Client: What are we starting from, and how does it sit?

The target is a bacterial acyl-CoA thioesterase: MKFEKQIEVRWADVDQNRHVRHSAYYDYGAHIRIACLDQAGYDADRLGEEGIGPILFHEECSFLKEIKSNDIITINLLKGNLHRDGLKFTLHHELFDQAGKKLAHITVKGAWMDLNRRRLTVPPQALREAFENLDAGEAFSYKK

The starting minibinder has 71 residues: DDELTDEEIERMARDVEDYLIKRLGMTKKEAKKVFLQLKKLSLGGRIEVEKNGRRAVIYRDKDGDLVVRLQ

Co-folded model of the target and the binder:
């Protein structure tokens, strides 16, 4: 399933040179991942009620072109390596300008945590399937 | 036992076909033919495909897990 959103760059996202600061790129990624969970039926309230949440162990970005104030960008969400039971995941984001030129590539690696027990946990089937149904990045796999 | 359900096999088919269409630019018909080859593979068997100057490898590893990547 193609999962992507347009983002209009906010004044608050840019530095005094009118370029988006690097930390904001990761915020765009997080926003899209949260939207994916919400679409799967798990908004922040439900995640809190069930005591489950995703945690990231690794986040990296390749910054290919500057993003400027008032740009409209597209960001997607792609699956990479997924554990069969959904416990751990690698996901990717690609950012594009309106002409389709790639601006950045973000990789995140994470897992699901039982927030009450503070242990990794297998996610509910709906959340596992939400990531499994994403379009793939350049590579994907399912692992035990 | 490590056997895949019919639902898991169909999910693999969708994943492989979507990948080939979107990353290699295959037609739907071409991607379905590759999926049929994948259904016939023993564990450890590999499919290598090329389209539009791009190459991909598709296989199931020793644990039966699907692996797909560009080369």
């Amino acid at each position: 399933m193609k999962f992507e959103k347009q983002i209009e760059v906010r004044w608050a996202d840019v530095d005094q040179n009118r370029h988006v600061r690097h930390s904001a790129y990761y915020d765009y990624g997080a926003h899209i991942r949260i939207a994916c969970l919400d679409q799967a039926g798990y908004d922040a309230d439900r995640l809190g009620e069930e005591g489950i949440g995703p945690i990231l162990f690794h986040e990296e970005c390749s910054f290919l072109k500057e993003i400027k104030s008032n740009d409209i960008i597209t960001i997607n969400l792609l699956k990479g390596n997924l554990h069969r039971d959904g416990l751990k995941f690698t996901l990717h984001h690609e950012l594009f300008d309106q002409a389709g030129k790639k601006l950045a590539h973000i990789t995140v690696k994470g897992a699901w945590m039982d927030l009450n027990r503070r242990r990794l946990t297998v996610p509910p089937q709906a959340l596992r399937e939400a990531f499994e149904n994403l379009d793939a990045g350049e590579a994907f796999s399912y692992k035990k | 036992d490590d056997e895949l359900t019919d639902e898991e096999i169909e999910r693999m088919a969708r994943d492989v076909e979507d990948y080939l269409i979107k990353r290699l630019g295959m037609t739907k018909k071409e991607a379905k033919k590759v999926f049929l080859q994948l259904k016939k593979l023993s564990l450890g068997g590999r499919i290598e495909v090329e389209k539009n100057g791009r190459r991909a490898v598709i296989y199931r590893d020793k644990d039966g897990d699907l692996v797909v990547r560009l080369q």

Consultant: All structures and outcomes here are computed, with none measured in an assay. The binder's third strand pairs backbone to backbone with the target's C-terminal stretch, from Glu138 to Tyr142. Its first helix lies alongside, where Asp15, Lys22 and Arg23 form salt bridges with target Lys79, Asp135 and Glu94, respectively. The best design so far serves as each mutant's parent.

Client: What does Arg23→Phe do in the binder's first helix?

Consultant: Predicted binding is weaker. Besides its salt bridge, arginine hydrogen-bonds to the backbone of target Ala136. Phenylalanine's side chain can do neither, but the mutant's placement is too uncertain to confirm that explanation.

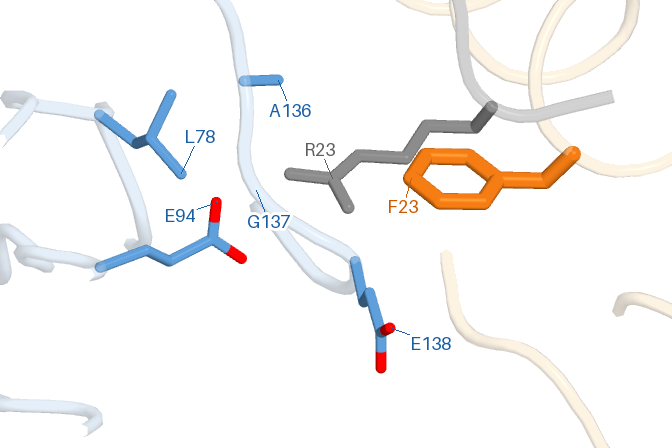
Arg23→Phe near target Glu94 and Ala136, with the old side chain gray, the new one orange and target residues blue. Only one of the repeated predictions is pictured each time, with dashes for its possible hydrogen bonds; the text counts only contacts that most of the models share.

Client: And Val67→Glu, in the third strand?

Consultant: That is predicted to boost binding, so it becomes the parent. Valine only grazes target Phe140 and Ser141, while the longer glutamate rests against Ser141, which may help. The gain comes despite losing binder Arg23's salt bridge to Glu94.

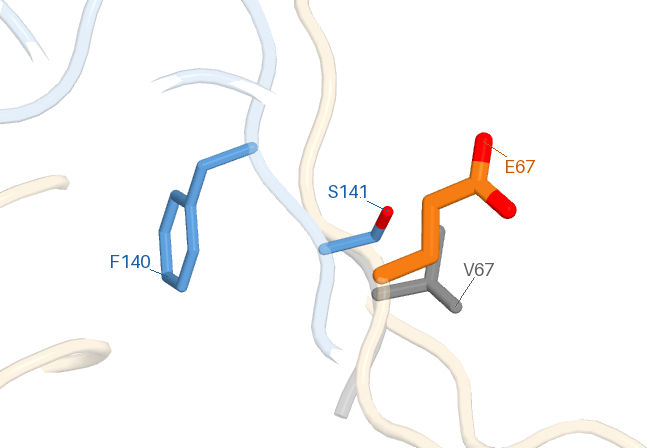
Val67→Glu with target Phe140 and Ser141.

Client: How about Asp1→Gly at the N-terminus, with Arg14→Gln in the first helix?

Consultant: The modelled interaction gets weaker. Gly1 gains a backbone hydrogen bond to target Lys144, but Gln14 drops arginine's bond to target Asn133, and binder Leu66 comes off Phe140. Neither mutation can be blamed individually.

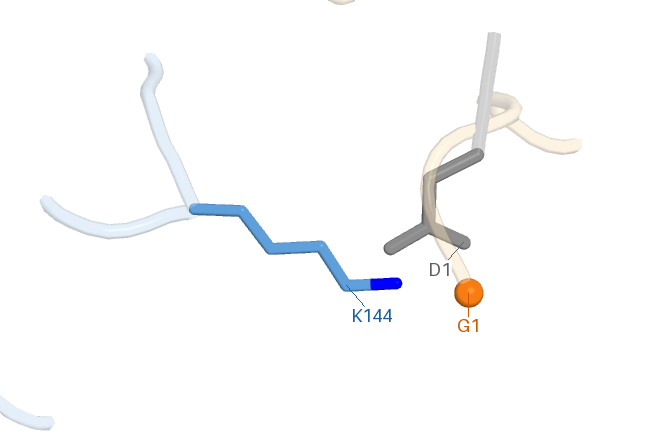
Asp1→Gly near target Lys144, with the old binder laid onto the new pose.

Client: Gly64→Ala together with Leu66→Val, both in the third strand?

Consultant: This pair is expected to enhance affinity, and both carry forward. Ala64 gives up glycine's backbone bond to target Arg84, and Val66 leans on Tyr142 where leucine leaned on Phe140. Binder Asp63 and Asp65 gain backbone hydrogen bonds with target Lys144 and Tyr142. Both new residues suit a strand better than their predecessors, so they may jointly extend the pairing.

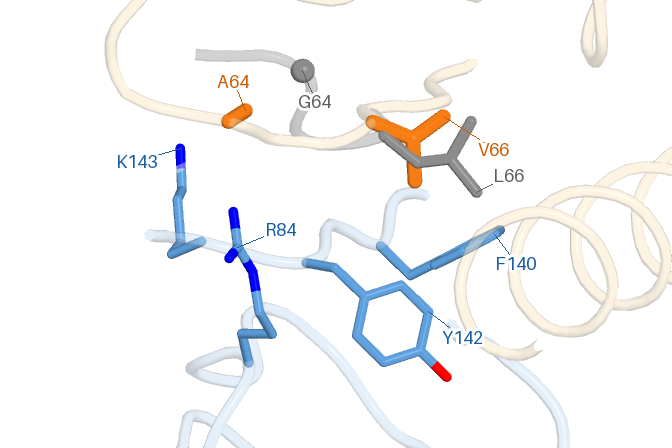
Gly64→Ala and Leu66→Val with target Arg84, Phe140, Tyr142 and Lys143.

Client: What about Asp15→Phe and Arg23→Gln in the helix?

Consultant: They are predicted to diminish binding. Phe15 lies against target Glu132, Phe140 and Tyr142, but sacrifices aspartate's salt bridge to Lys79 and hydrogen bond to Tyr142. Gln23 still bonds to the Ala136 backbone. I suspect the lost polar contacts, though the two mutations aren't separated.

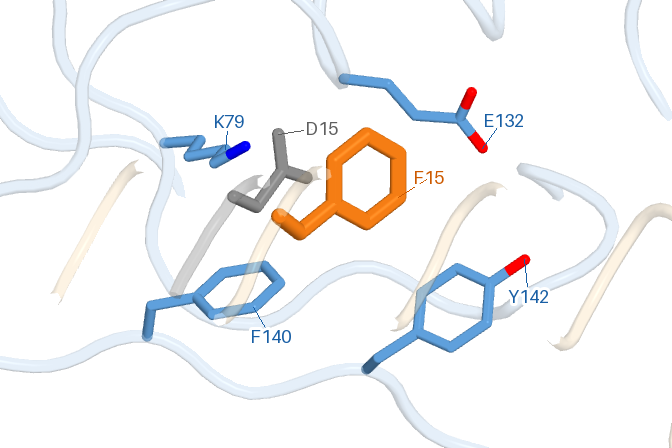
Asp15→Phe with target Lys79, Glu132, Phe140 and Tyr142.

Client: Suppose the strand takes Glu67→Gln and Val68→Leu?

Consultant: Predicted binding is much weaker, and no reliable pose emerges. In the parent, Glu67 forms a salt bridge with target Lys143, while Val68 pairs with and presses against Phe140. Removing the charge or enlarging the valine could each disturb that fit.

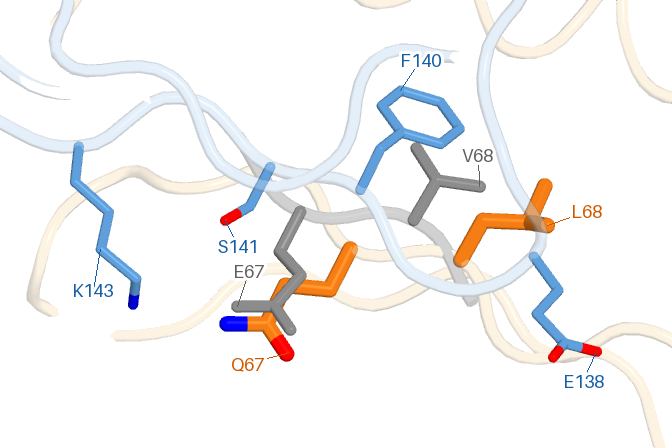
Glu67→Gln and Val68→Leu with target Glu138, Phe140, Ser141 and Lys143.

Client: And Asp65→Trp, in the same strand?

Consultant: That is expected to reduce affinity. Tryptophan keeps the backbone bond to target Tyr142 but loses the packing against it, along with the salt bridge to Arg84. A small acid seems better suited to this positively charged neighborhood.

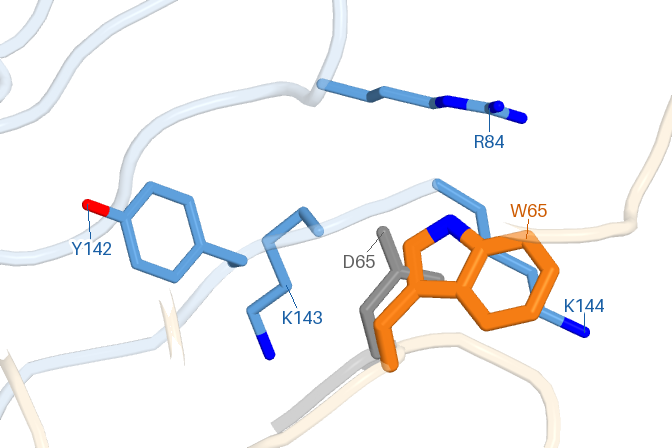
Asp65→Trp with target Arg84, Tyr142, Lys143 and Lys144.

Client: What happens with Arg23→His?

Consultant: Predicted binding is essentially unchanged, and the parent stays. Histidine keeps the hydrogen bond to the target's Ala136 backbone and adds one to Gly137, though arginine's packing is lost. Hydrogen bonding may count for more here than a full positive charge.

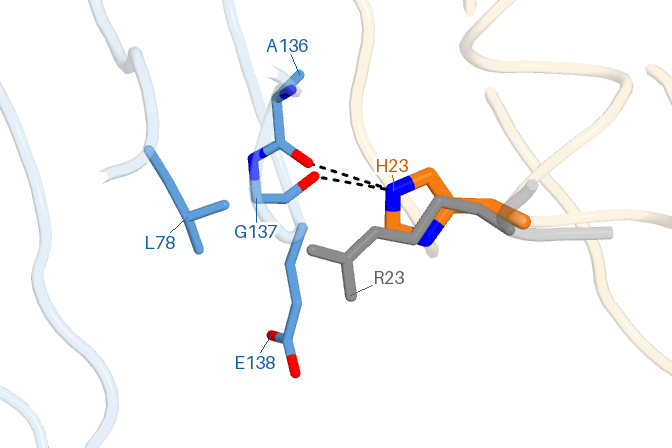
Arg23→His with target Ala136, Gly137 and Glu138.

Client: Glu3→Pro, in the binder's opening loop?

Consultant: The modelled interaction gets weaker. Both residues merely brush target Arg84, so the contacts don't explain it.

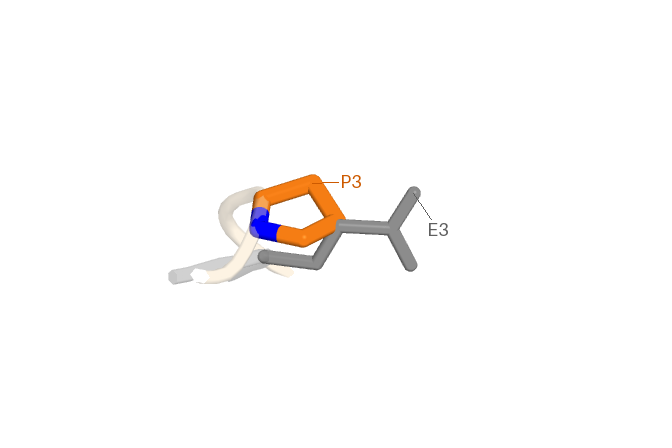
Glu3→Pro, with no target residue close enough to be drawn.

Client: How does Glu8→Gln fare in the first helix?

Consultant: Predicted binding is stronger, making this the new parent. Glutamate hardly reaches target Arg84, whereas glutamine settles against it, and binder Arg11 now packs on Tyr142. The helix may seat better, even though binder Glu7 ends up near the similarly charged target Glu129.

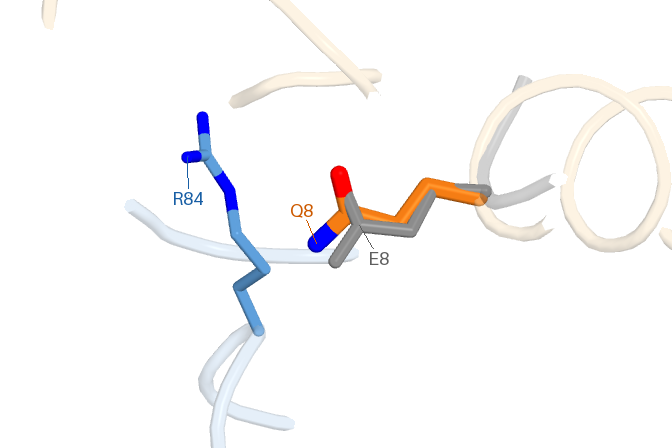
Glu8→Gln with target Arg84.

Client: And Arg11→Gln, a turn further along?

Consultant: It is predicted to diminish binding sharply. The parent's arginine forms a salt bridge with target Glu132, hydrogen-bonds to that residue's backbone and to Asn133, and lies against Tyr142. Shorter, neutral glutamine only skims Glu132 and Tyr142, suggesting that both reach and charge matter.

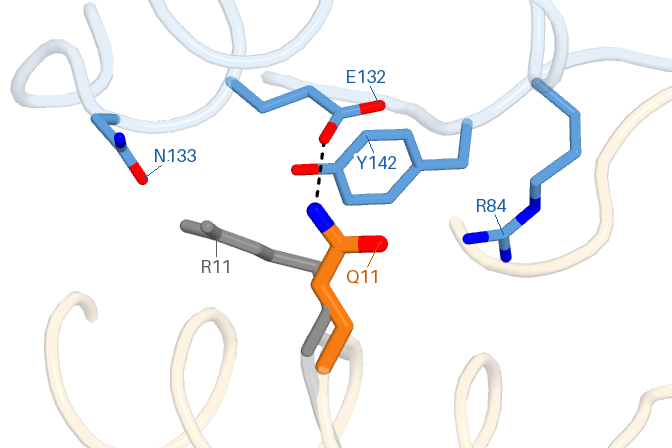
Arg11→Gln with target Arg84, Glu132, Asn133 and Tyr142.

Client: What about Tyr19→Trp, also in that helix?

Consultant: The modelled interaction holds about level, so tyrosine stays. Tryptophan still covers target Glu138 and Phe140, leaves Ala136, and shifts the hydrogen bond from the Glu138 backbone to that of Gly137. Either hydrogen-bonding aromatic appears to serve.

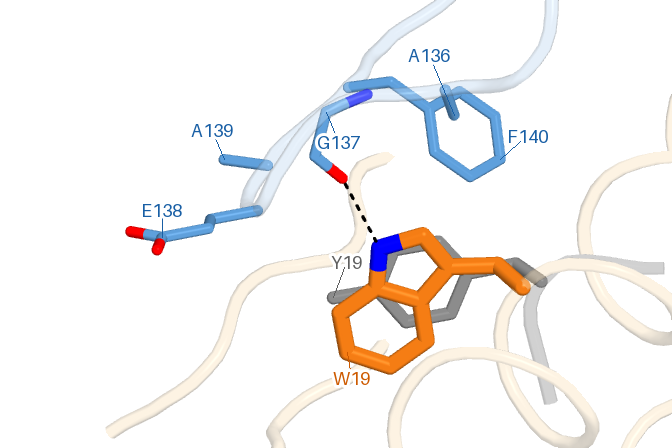
Tyr19→Trp with target Ala136, Gly137, Glu138 and Phe140.

Client: Lys29→Ala in the second helix, plus Val68→Ala in the third strand?

Consultant: Expect a large reduction in predicted affinity. Position 29 has no steady target contact either way. Ala68 still pairs with and touches target Phe140, but binder Arg11 loses Asn133 and Tyr142. The smaller side chain may support the interface poorly, although Lys29→Ala could also contribute.

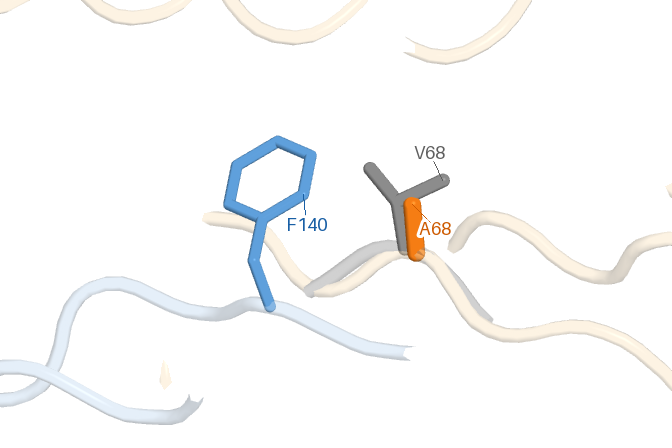
Val68→Ala with target Phe140.

Client: How about Val16→Ile in the first helix, with Ala64→Gly?

Consultant: The modelled interaction gets far weaker. Position 16 only grazes target Phe140 with either residue. Gly64 shifts from brushing the target's tail to brushing Arg84, and the backbone bonds from binder Asp63 and Asp65 disappear. That fits flexible glycine fraying the strand, but doesn't clear isoleucine.

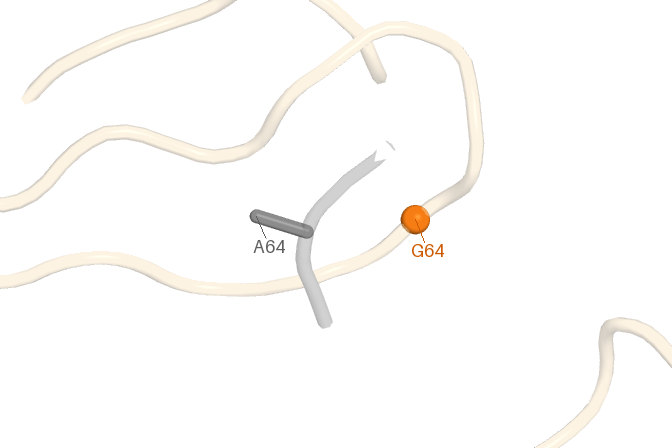
Ala64→Gly, with the old binder laid onto the new pose and no target residue close enough to be drawn.

Client: What does Arg23→Ile do?

Consultant: Predicted binding is much weaker. Isoleucine scarcely contacts target Ala136 and Gly137, and the hydrogen bond to the Ala136 backbone is gone. Taken with phenylalanine and histidine, this suggests the target's loop favors a side chain that can donate a hydrogen bond.

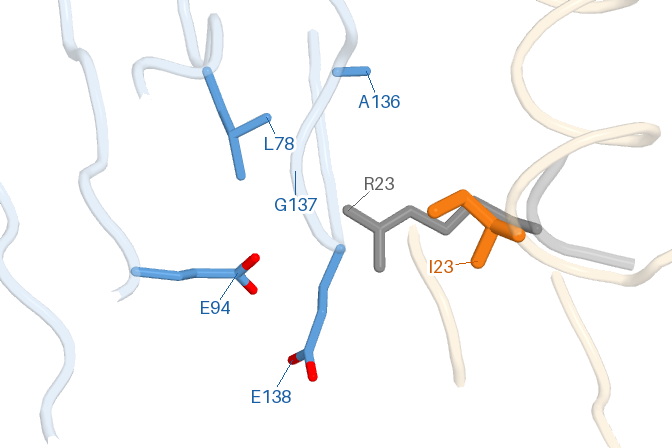
Arg23→Ile with target Glu94, Ala136, Gly137 and Glu138.

Client: And Lys62→Glu, in the loop before the third strand, with Glu67→Leu?

Consultant: Together they are expected to reduce affinity. Position 62 stays at the fringe of target Lys144. Leu67 keeps the contact with Ser141 but cannot form the salt bridge to Lys143, a plausible cause that this double mutant doesn't isolate.

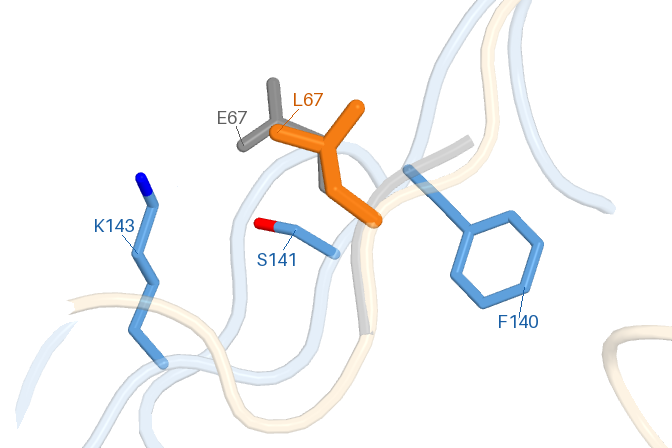
Glu67→Leu with target Phe140, Ser141 and Lys143.

Client: Glu7→Arg in the helix, with Val66→Trp in the strand?

Consultant: These are predicted to diminish binding greatly. Arg7 removes the like-charge pairing with target Glu129 but finds no steady partner. Trp66 keeps its backbone bond to Tyr142 without valine's packing, while binder Asp65 loses packing and Glu67 loses its salt bridge. Tryptophan's bulk may unsettle the strand, though the arginine could share responsibility.

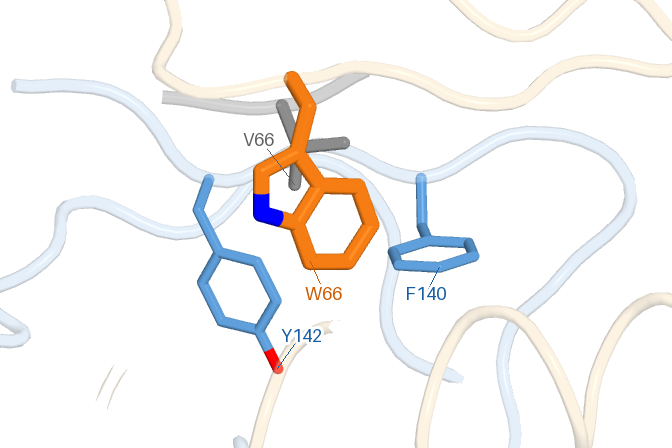
Val66→Trp with target Phe140 and Tyr142.

Client: Which design comes out best overall?

Consultant: The one carrying Glu8→Gln, Gly64→Ala, Leu66→Val and Val67→Glu. Its predicted binding is far stronger than the starting design's, and its interface is modelled with confidence.

Its sequence is: DDELTDEQIERMARDVEDYLIKRLGMTKKEAKKVFLQLKKLSLGGRIEVEKNGRRAVIYRDKDADVEVRLQ

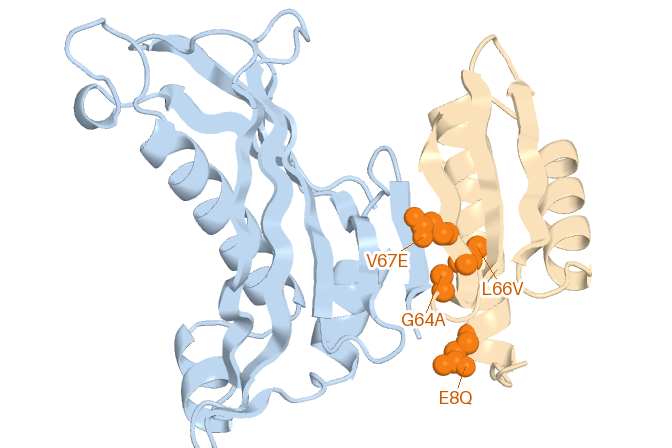
The whole final complex, with the target pale blue, the binder pale orange and side chains that differ from the start as orange spheres.

Client: So what does this target want from a binder?

Consultant: The predictions favor a strand paired along target Glu138 to Lys144, with compact side chains: alanine at binder position 64 and valines at 66 and 68, against Tyr142 and Phe140. Acids at 65 and 67 meet target Arg84 and Lys143. Several of these preferences rest on double mutants, so they are less certain.

On the helix, they favor glutamine at 8 beside target Arg84, arginine at 11 reaching Glu132, and probably aspartate at 15 for Lys79 and Tyr142. Position 19 accepts tyrosine or tryptophan over Phe140, and 23 suits arginine or histidine bonding to the Ala136 backbone.

They argue against proline at 3, a shorter neutral residue at 11, hydrophobic replacements at 23 and tryptophan at 65. More tentatively, avoid glycine at 64, bulk at 66, removing the charge at 67 and resizing the valine at 68.